Fitting an antibody to a loop on a staphylococcal AMP-binding enzyme

A loop of small residues gives an antibody little to grip, and its exposed backbone must trade water for new partners on binding. The site on this AMP-binding enzyme from Staphylococcus pettenkoferi posed that problem: a run of threonine, alanine, serine and glycine lay between a tyrosine and a lysine, with an arginine and a helix nearby.

The target sequence, possibly one domain of the enzyme, was: MIGGRNVYPSEIEAQALTHPDISEVLVIGETHAQFGQVAVMLYVGERTLTYREFRHFMEDRCARYQIPSKLLRVAEMEYTASGKIARKRMALAYEEGRLKR

The starting antibody Fv was: VH: QVQLVQSGGGVVQPRRSLRLSCAASGFTFSSYWMHWVRQAPGKGLEWVAVISQNGGTTYYADSVKGRFTVSRDNSKNTLYLQMNSLRAEDTSVYYCARNQLRDIPGLGYSSFFDTWGQGTLVTVSS VL: QPVLTQPPSASGSPGQRVTISCSGSSSNIGSNFVNWYQQLPGTAPKLLIYSNNERPSGVPDRFSGSKSGTSASLAISGLQSEDEAVYYCAADDDSIDGRPVFGGGTKLTVL

The predicted pose of the binder on its target:
Amino acid sequence: MIGGRNVYPSEIEAQALTHPDISEVLVIGETHAQFGQVAVMLYVGERTLTYREFRHFMEDRCARYQIPSKLLRVAEMEYTASGKIARKRMALAYEEGRLKR
Amino acid sequence: QVQLVQSGGGVVQPRRSLRLSCAASGFTFSSYWMHWVRQAPGKGLEWVAVISQNGGTTYYADSVKGRFTVSRDNSKNTLYLQMNSLRAEDTSVYYCARNQLRDIPGLGYSSFFDTWGQGTLVTVSS
Amino acid sequence: QPVLTQPPSASGSPGQRVTISCSGSSSNIGSNFVNWYQQLPGTAPKLLIYSNNERPSGVPDRFSGSKSGTSASLAISGLQSEDEAVYYCAADDDSIDGRPVFGGGTKLTVL
Repeated sequence: MIGGRNVYPSEIEAQALTHPDISEVLVIGETHAQFGQVAVMLYVGERTLTYREFRHFMEDRCARYQIPSKLLRVAEMEYTASGKIARKRMALAYEEGRLKR
Repeated sequence: QVQLVQSGGGVVQPRRSLRLSCAASGFTFSSYWMHWVRQAPGKGLEWVAVISQNGGTTYYADSVKGRFTVSRDNSKNTLYLQMNSLRAEDTSVYYCARNQLRDIPGLGYSSFFDTWGQGTLVTVSS
Repeated sequence: QPVLTQPPSASGSPGQRVTISCSGSSSNIGSNFVNWYQQLPGTAPKLLIYSNNERPSGVPDRFSGSKSGTSASLAISGLQSEDEAVYYCAADDDSIDGRPVFGGGTKLTVL
């Protein structure tokens, strides 16, 4: 839950992947001192998107409260041996400032 | 037709090295994760290693970690297994396998080996 | 030792139905899809069932799979002599970063 509403990361990820400059995406939660949980989108792509252009893109695709409040471009995602994004490791690396940019 | 054709096996002495090859055809090799699975004579299947599409992710079974290296050359459509410091317990038929990943709506992603090579025997013997 | 538990053998007469069990844990079968592989004598394994109960093209509908809790089952109806093979269940295991694990195999004899 983000900001007291149900937010399903897979729905947001699916919509973000329709962006021509996003090739991989992972939406994670981050604990925020003022807002509780906020959504952060980690993505791989050809360029760094500004938050304004991303929010504008997403406004036609999902509800405003579903739009992640932060973006971070990463060089690559980490994967499990099954070929799925390693969500727990990515979230930990984000919180520890260890993501490759 | 999707095919995986293996080569490079044989009889080797302990502590020696061997490189296995798995040549892919009939599909876009660079789009698939690839695995090695082995089978000791008269025994069951044992997973060995995996490599991602671009080679950026690899995993190994504990029994081979530090001795075996999986790699790929996407320009040659070929998967490799470099086996160093071979031991008698490495004696097996080695299979390469293509990993398929399917999104099953509402249930998540399914991962399975939809195509296997014919197998290559490696015998480690004095 | 194999991570998933299968009976080492099974048998049935032509035309009959046989089931092969596969037992795992919450980190493998309980959380992930189950696949089945058929290995005919002297050949490589071949995908028989994927995603618990799906058949690839070319696999007859007399082969079926199911999963409940931490266990899975392969059913073969209308047994034929060519079904004589070793059958392996497999699943990814979350406790080891999604690495695939196999059952020990069940050797099916058609009587």

Residues are numbered sequentially along each chain, not by an antibody convention. All structures and outcomes here were computed, and no affinity was measured. Each round was compared with the baseline, the best design up to that point.

At the outset, heavy-chain W33, V50 and Y59 and light-chain R99 surrounded target A81. Heavy-chain Y109 and light-chain N32 hydrogen-bonded to target K84, while light-chain D97 and G98 paired with the loop's backbone.

In round 1, when heavy-chain T57→Q and light-chain D97→E were introduced, predicted binding declined. In CDR-H2, the glutamine packed against target Y79 and hydrogen-bonded to its backbone, where threonine had only grazed it. In CDR-L3, the glutamate kept the backbone bond to target A81 but lost aspartate's salt bridge to target R89. That loss may have outweighed the gain, although the substitutions were not separated.

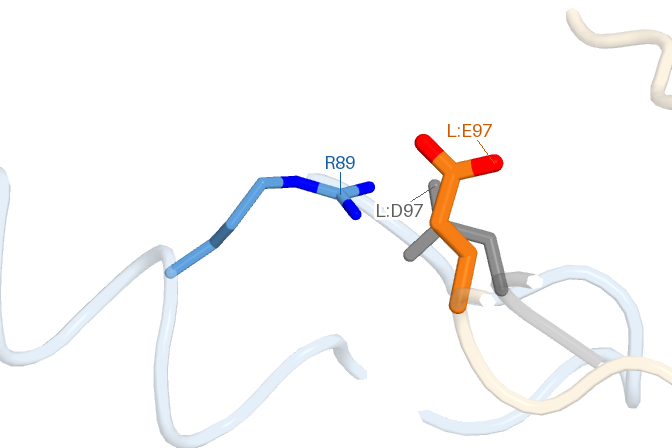
Light-chain D97→E beside target R89, with the old side chain in gray, the new one in orange and target residues in blue. Throughout, dashed lines are the polar contacts of just the one model drawn; the text goes by what most predictions agree on, which may be fewer bonds.

In round 2, adding heavy-chain Y59→K was expected to make binding weaker. Like the CDR-H2 tyrosine, lysine packed on target T80 and A81 and bonded to the backbone of target Y79. However, it replaced a hydrogen bond to target R89 with a nearby positive charge, so repulsion was a likely cost. Light-chain G98 also lost its backbone bond to target S82.

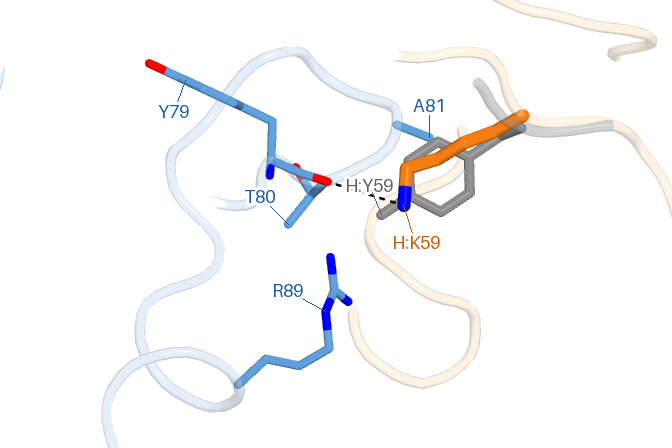
Heavy-chain Y59→K with target Y79, T80, A81 and R89.

Round 3 introduced light-chain D92→E, and the result was an improvement in predicted binding. Aspartate in this CDR-L3 position had merely rested against target S82. Glutamate, one methylene longer, hydrogen-bonded to S82, packed on both S82 and target K84, and formed a salt bridge with the lysine. Heavy-chain L101 also settled against K84. These gains apparently outweighed the loss of the hydrogen bonds from light-chain N32 to K84 and light-chain G98 to S82. This design became the baseline.

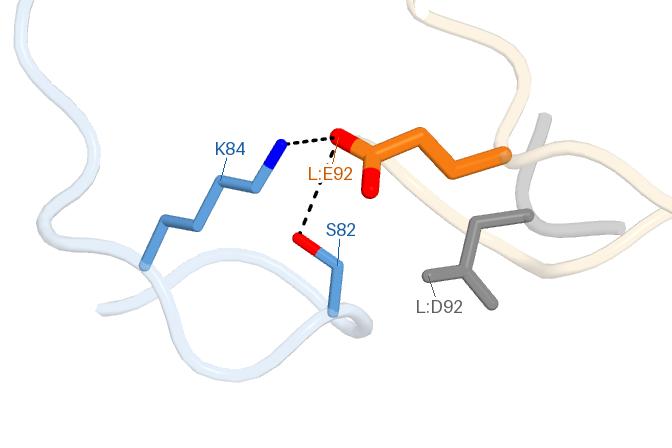
Light-chain D92→E with target S82 and K84.

When heavy-chain L101→V and light-chain E92→R entered in round 4, modelled binding fell sharply. Both original residues had touched target K84, but the variant could not be placed reliably on the target, so its contacts were unknown. Exchanging the lysine's acidic partner for a positive charge was a plausible cause, though the shorter valine may have contributed.

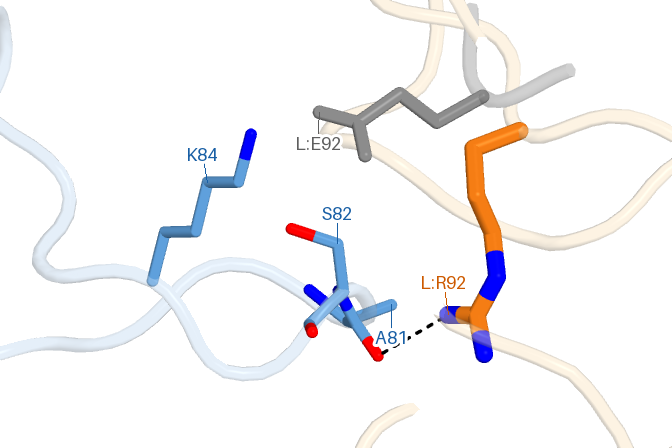
Light-chain E92→R with target A81, S82 and K84.

Adding heavy-chain L101→Y in round 5 weakened predicted binding. Leucine in this CDR-H3 position had packed against target K84, whose long hydrocarbon stem can accept a nonpolar neighbor. Tyrosine made no consistent contact with the target, suggesting that its rigid ring fitted the space less well.

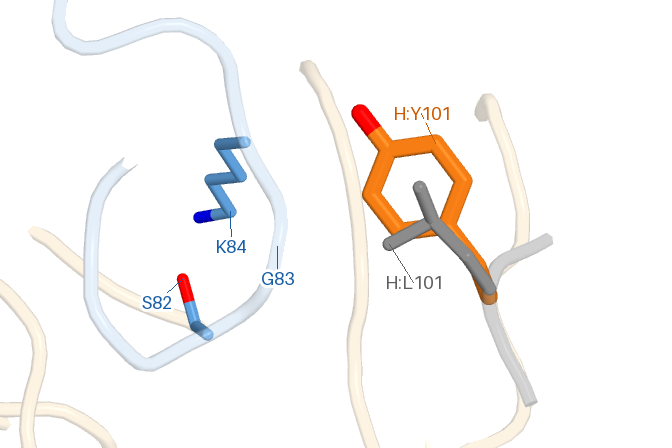
Heavy-chain L101→Y with target S82, G83 and K84.

Round 6 combined heavy-chain T57→I and D103→L, and computed binding improved. Isoleucine packed against target Y79, which threonine had only brushed, offering a nonpolar surface to the aromatic residue. In CDR-H3, aspartate had made no lasting contact, whereas leucine lightly touched target S10 and A14 on the helix. Better packing or removal of a charge near target E11 could have helped, but neither substitution was tested alone. Both were carried into the new baseline.

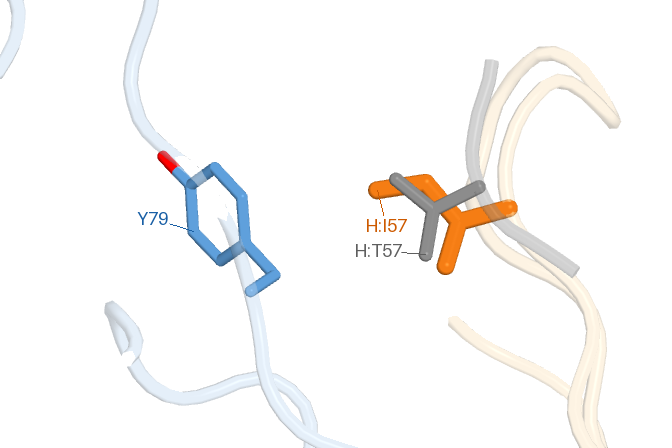
Heavy-chain T57→I with target Y79.

When heavy-chain L101→K and S111→T were introduced in round 7, predicted binding held steady. Lysine gave up leucine's packing on target K84 and bonded to the backbone of target G83. Threonine, also in CDR-H3, packed on K84 but lost serine's packing and backbone hydrogen bond at target S82. Heavy-chain N99 took over bonding to that backbone, while heavy-chain W33 lost contact with target A81. The exchanges seemed to balance, and the baseline was kept.

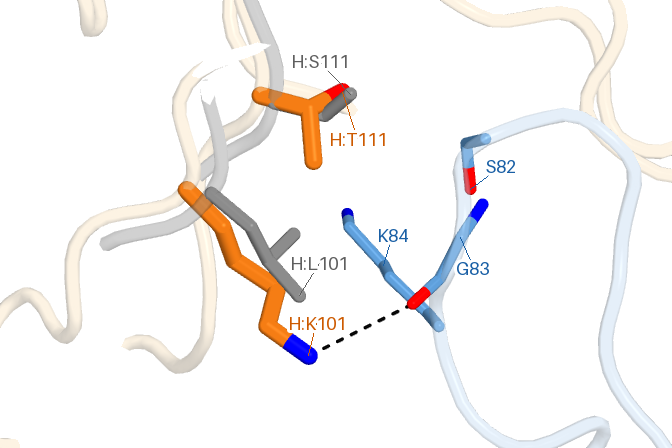
Heavy-chain S111→T and L101→K with target S82, G83 and K84.

Adding heavy-chain Y59→I and light-chain G98→T in round 8 was predicted to make binding much weaker. Of tyrosine's contacts, isoleucine retained only packing on target A81. Threonine pressed against target T80, where glycine had skimmed the loop. Heavy-chain W47 replaced W33 against A81, and heavy-chain N99 bonded to the backbone of target S82. Meanwhile, light-chain E92 lost its packing on target K84 and light-chain D97 its backbone bond to A81. The loop appeared to have shifted, and either substitution could have been responsible.

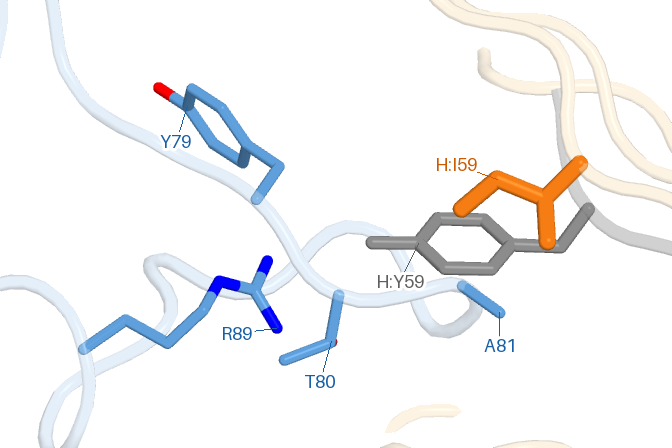
Heavy-chain Y59→I with target Y79, T80, A81 and R89.

Round 9 introduced heavy-chain N99→P and S111→R, and what followed was a steep decline in predicted binding. Both CDR-H3 residues had lain by target S82, asparagine loosely and serine through a hydrogen bond. No dependable bound structure emerged. Proline might have distorted the antibody loop, or arginine might have crowded the site near target K84, but these remained conjectures.

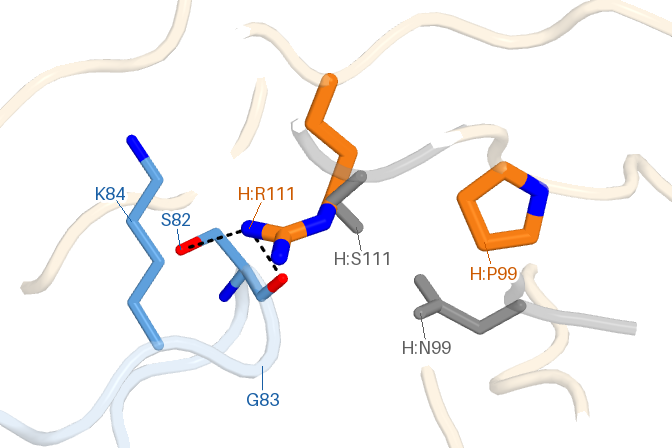
Heavy-chain S111→R and N99→P with target S82, G83 and K84.

When light-chain G98→Y was introduced in round 10, modelled binding declined. Glycine had lightly touched target T80, A81 and S82. Tyrosine packed on T80, but light-chain E92 lost its packing on target K84, and heavy-chain W33 its packing on A81. The added side chain probably disturbed a close approach that glycine had allowed.

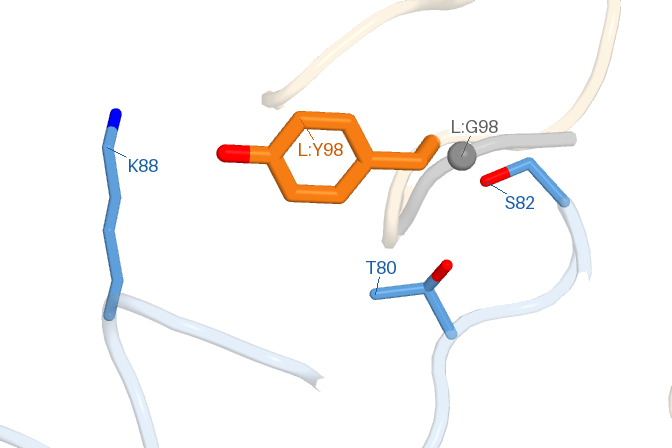
Light-chain G98→Y with target T80, S82 and K88.

Adding heavy-chain Y59→F in round 11 made little difference to predicted binding. Phenylalanine still packed on target T80 and A81, but without the hydroxyl it bonded to neither target R89 nor the backbone of target Y79. Heavy-chain W33 again lost contact with A81. These interactions therefore seemed dispensable. Since lysine had kept the Y79 bond and fared worse, an uncharged ring appeared to matter more. The baseline retained tyrosine.

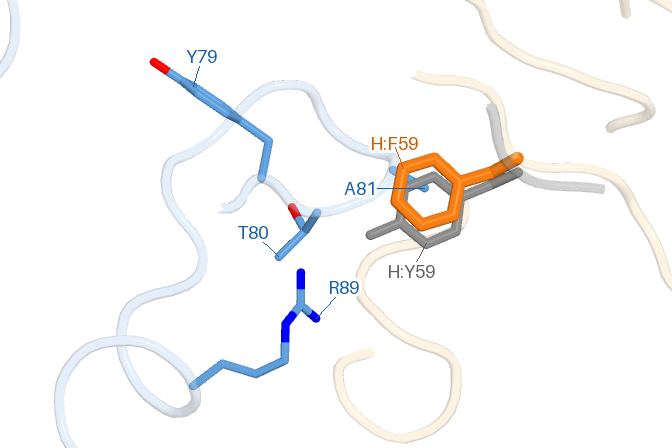
Heavy-chain Y59→F with target Y79, T80, A81 and R89.

Round 12 introduced heavy-chain N99→L, and the result was a decline in computed binding. Leucine packed against target S82 more fully than asparagine had, but heavy-chain S111 lost its hydrogen bond to the S82 backbone. Unlike in round 7, no replacement appeared. Covering a polar backbone group while removing its partner may have cost more than the packing returned.

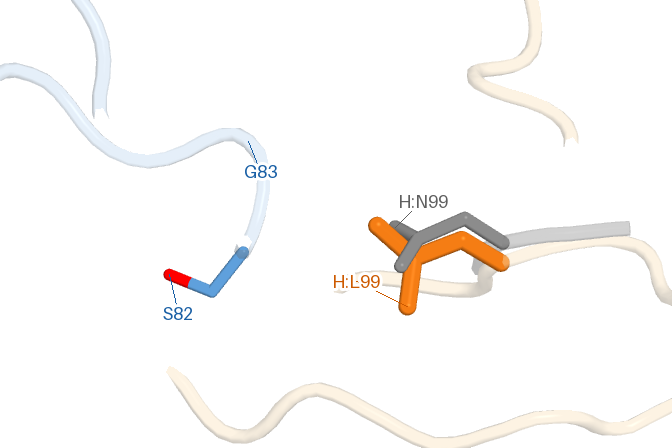
Heavy-chain N99→L with target S82 and G83.

When light-chain G98→V was introduced in round 13, predicted binding dropped steeply. Valine packed on target T80, and much of the rearrangement of round 8 recurred. Heavy-chain W47 replaced W33 against target A81, light-chain E92 lost its packing on target K84, and light-chain D97 lost its backbone bond to A81. Valine and threonine both branch at the beta carbon, so bulk close to the backbone seemed especially disruptive here.

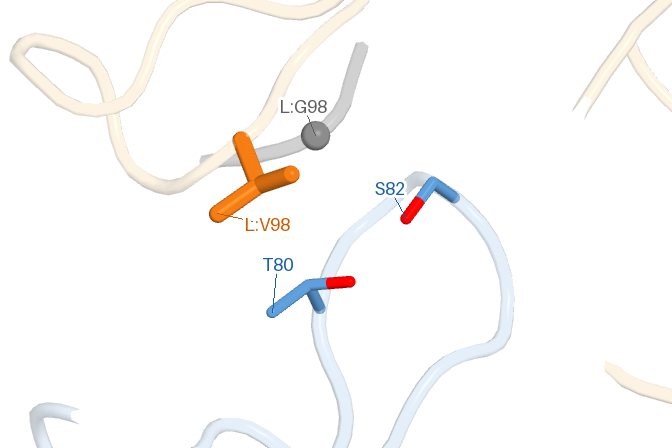
Light-chain G98→V with target T80 and S82.

Adding heavy-chain L103→Y and light-chain G98→N in round 14 was expected to weaken binding. Tyrosine went beyond leucine's light touch, packing on target S10 and bonding to its backbone. Asparagine packed on target T80, and light-chain E92 lost its packing on target K84, as with every other replacement of this glycine. That pattern implicated the asparagine, but left the tyrosine's own effect unknown.

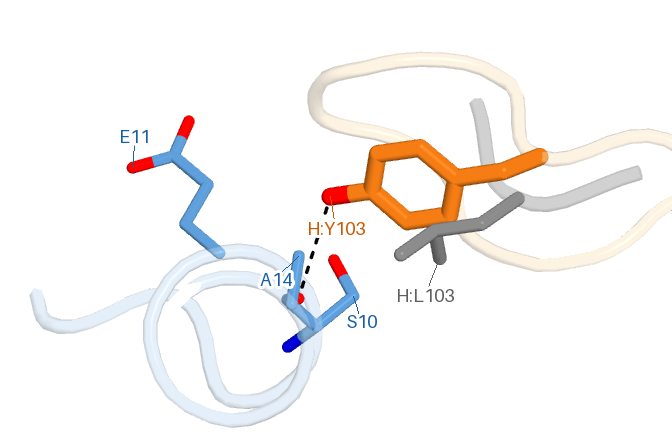
Heavy-chain L103→Y with target S10, E11 and A14.

Round 15 introduced heavy-chain L103→P and L107→K, with no appreciable shift in predicted binding. Both CDR-H3 leucines had grazed target S10, and L103 also target A14, whereas neither replacement kept a steady contact. These light helix contacts apparently contributed little, and the baseline stood.

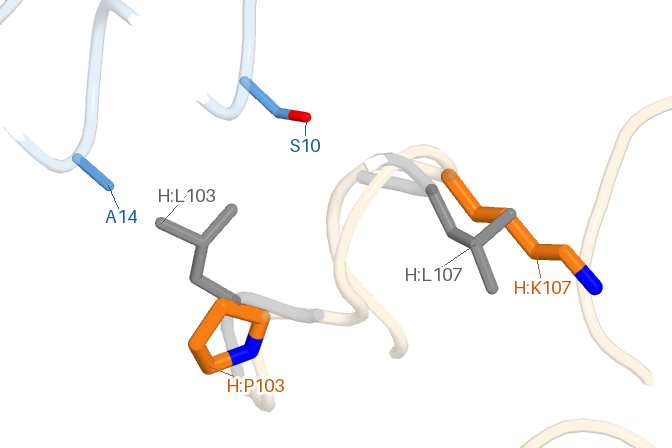
Heavy-chain L103→P and L107→K with target S10 and A14.

The best design was the one from round 6, carrying light-chain D92→E and heavy-chain T57→I and D103→L. It was predicted to bind far better than the starting antibody, with moderate confidence in the modelled interface.

Its sequence was: VH: QVQLVQSGGGVVQPRRSLRLSCAASGFTFSSYWMHWVRQAPGKGLEWVAVISQNGGITYYADSVKGRFTVSRDNSKNTLYLQMNSLRAEDTSVYYCARNQLRLIPGLGYSSFFDTWGQGTLVTVSS VL: QPVLTQPPSASGSPGQRVTISCSGSSSNIGSNFVNWYQQLPGTAPKLLIYSNNERPSGVPDRFSGSKSGTSASLAISGLQSEDEAVYYCAAEDDSIDGRPVFGGGTKLTVL

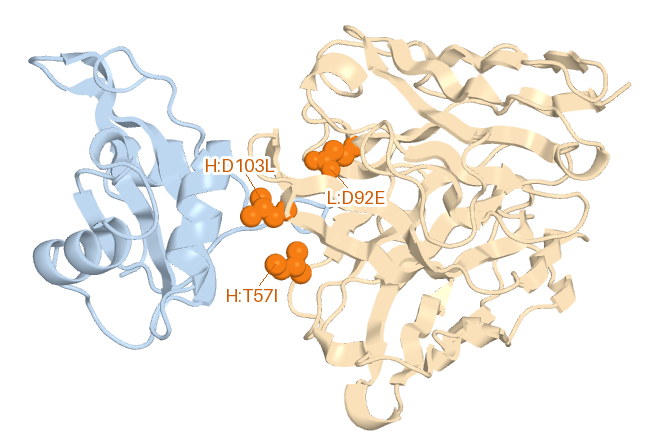
The final complex, with the target in pale blue, the antibody in pale orange and the side chains that differ from the start as orange spheres.

Overall, the predictions favored a close fit around target residues Y79 to K84. The clearest single gain was glutamate at light-chain 92, long enough to engage target S82 and K84, with heavy-chain L101 and Y109 also packing on the lysine. Target T80 and A81 suited an aromatic ring at heavy-chain 59, hydroxyl optional, while heavy-chain W33 and V50 and light-chain R99 completed the pocket around A81. Glycine was preferred at light-chain 98, and small polar residues at heavy-chain 99 and 111 kept the target S82 backbone partnered. Less certainly, since the evidence came from paired substitutions, target Y79 suited isoleucine at heavy-chain 57 and target R89 suited aspartate at light-chain 97.

The predictions disfavored positive charge at heavy-chain 59 and probably at light-chain 92, tyrosine at heavy-chain 101, leucine at heavy-chain 99, and every side chain tried at light-chain 98, especially beta-branched ones. Added contact tended not to pay when it displaced the interactions already holding the loop.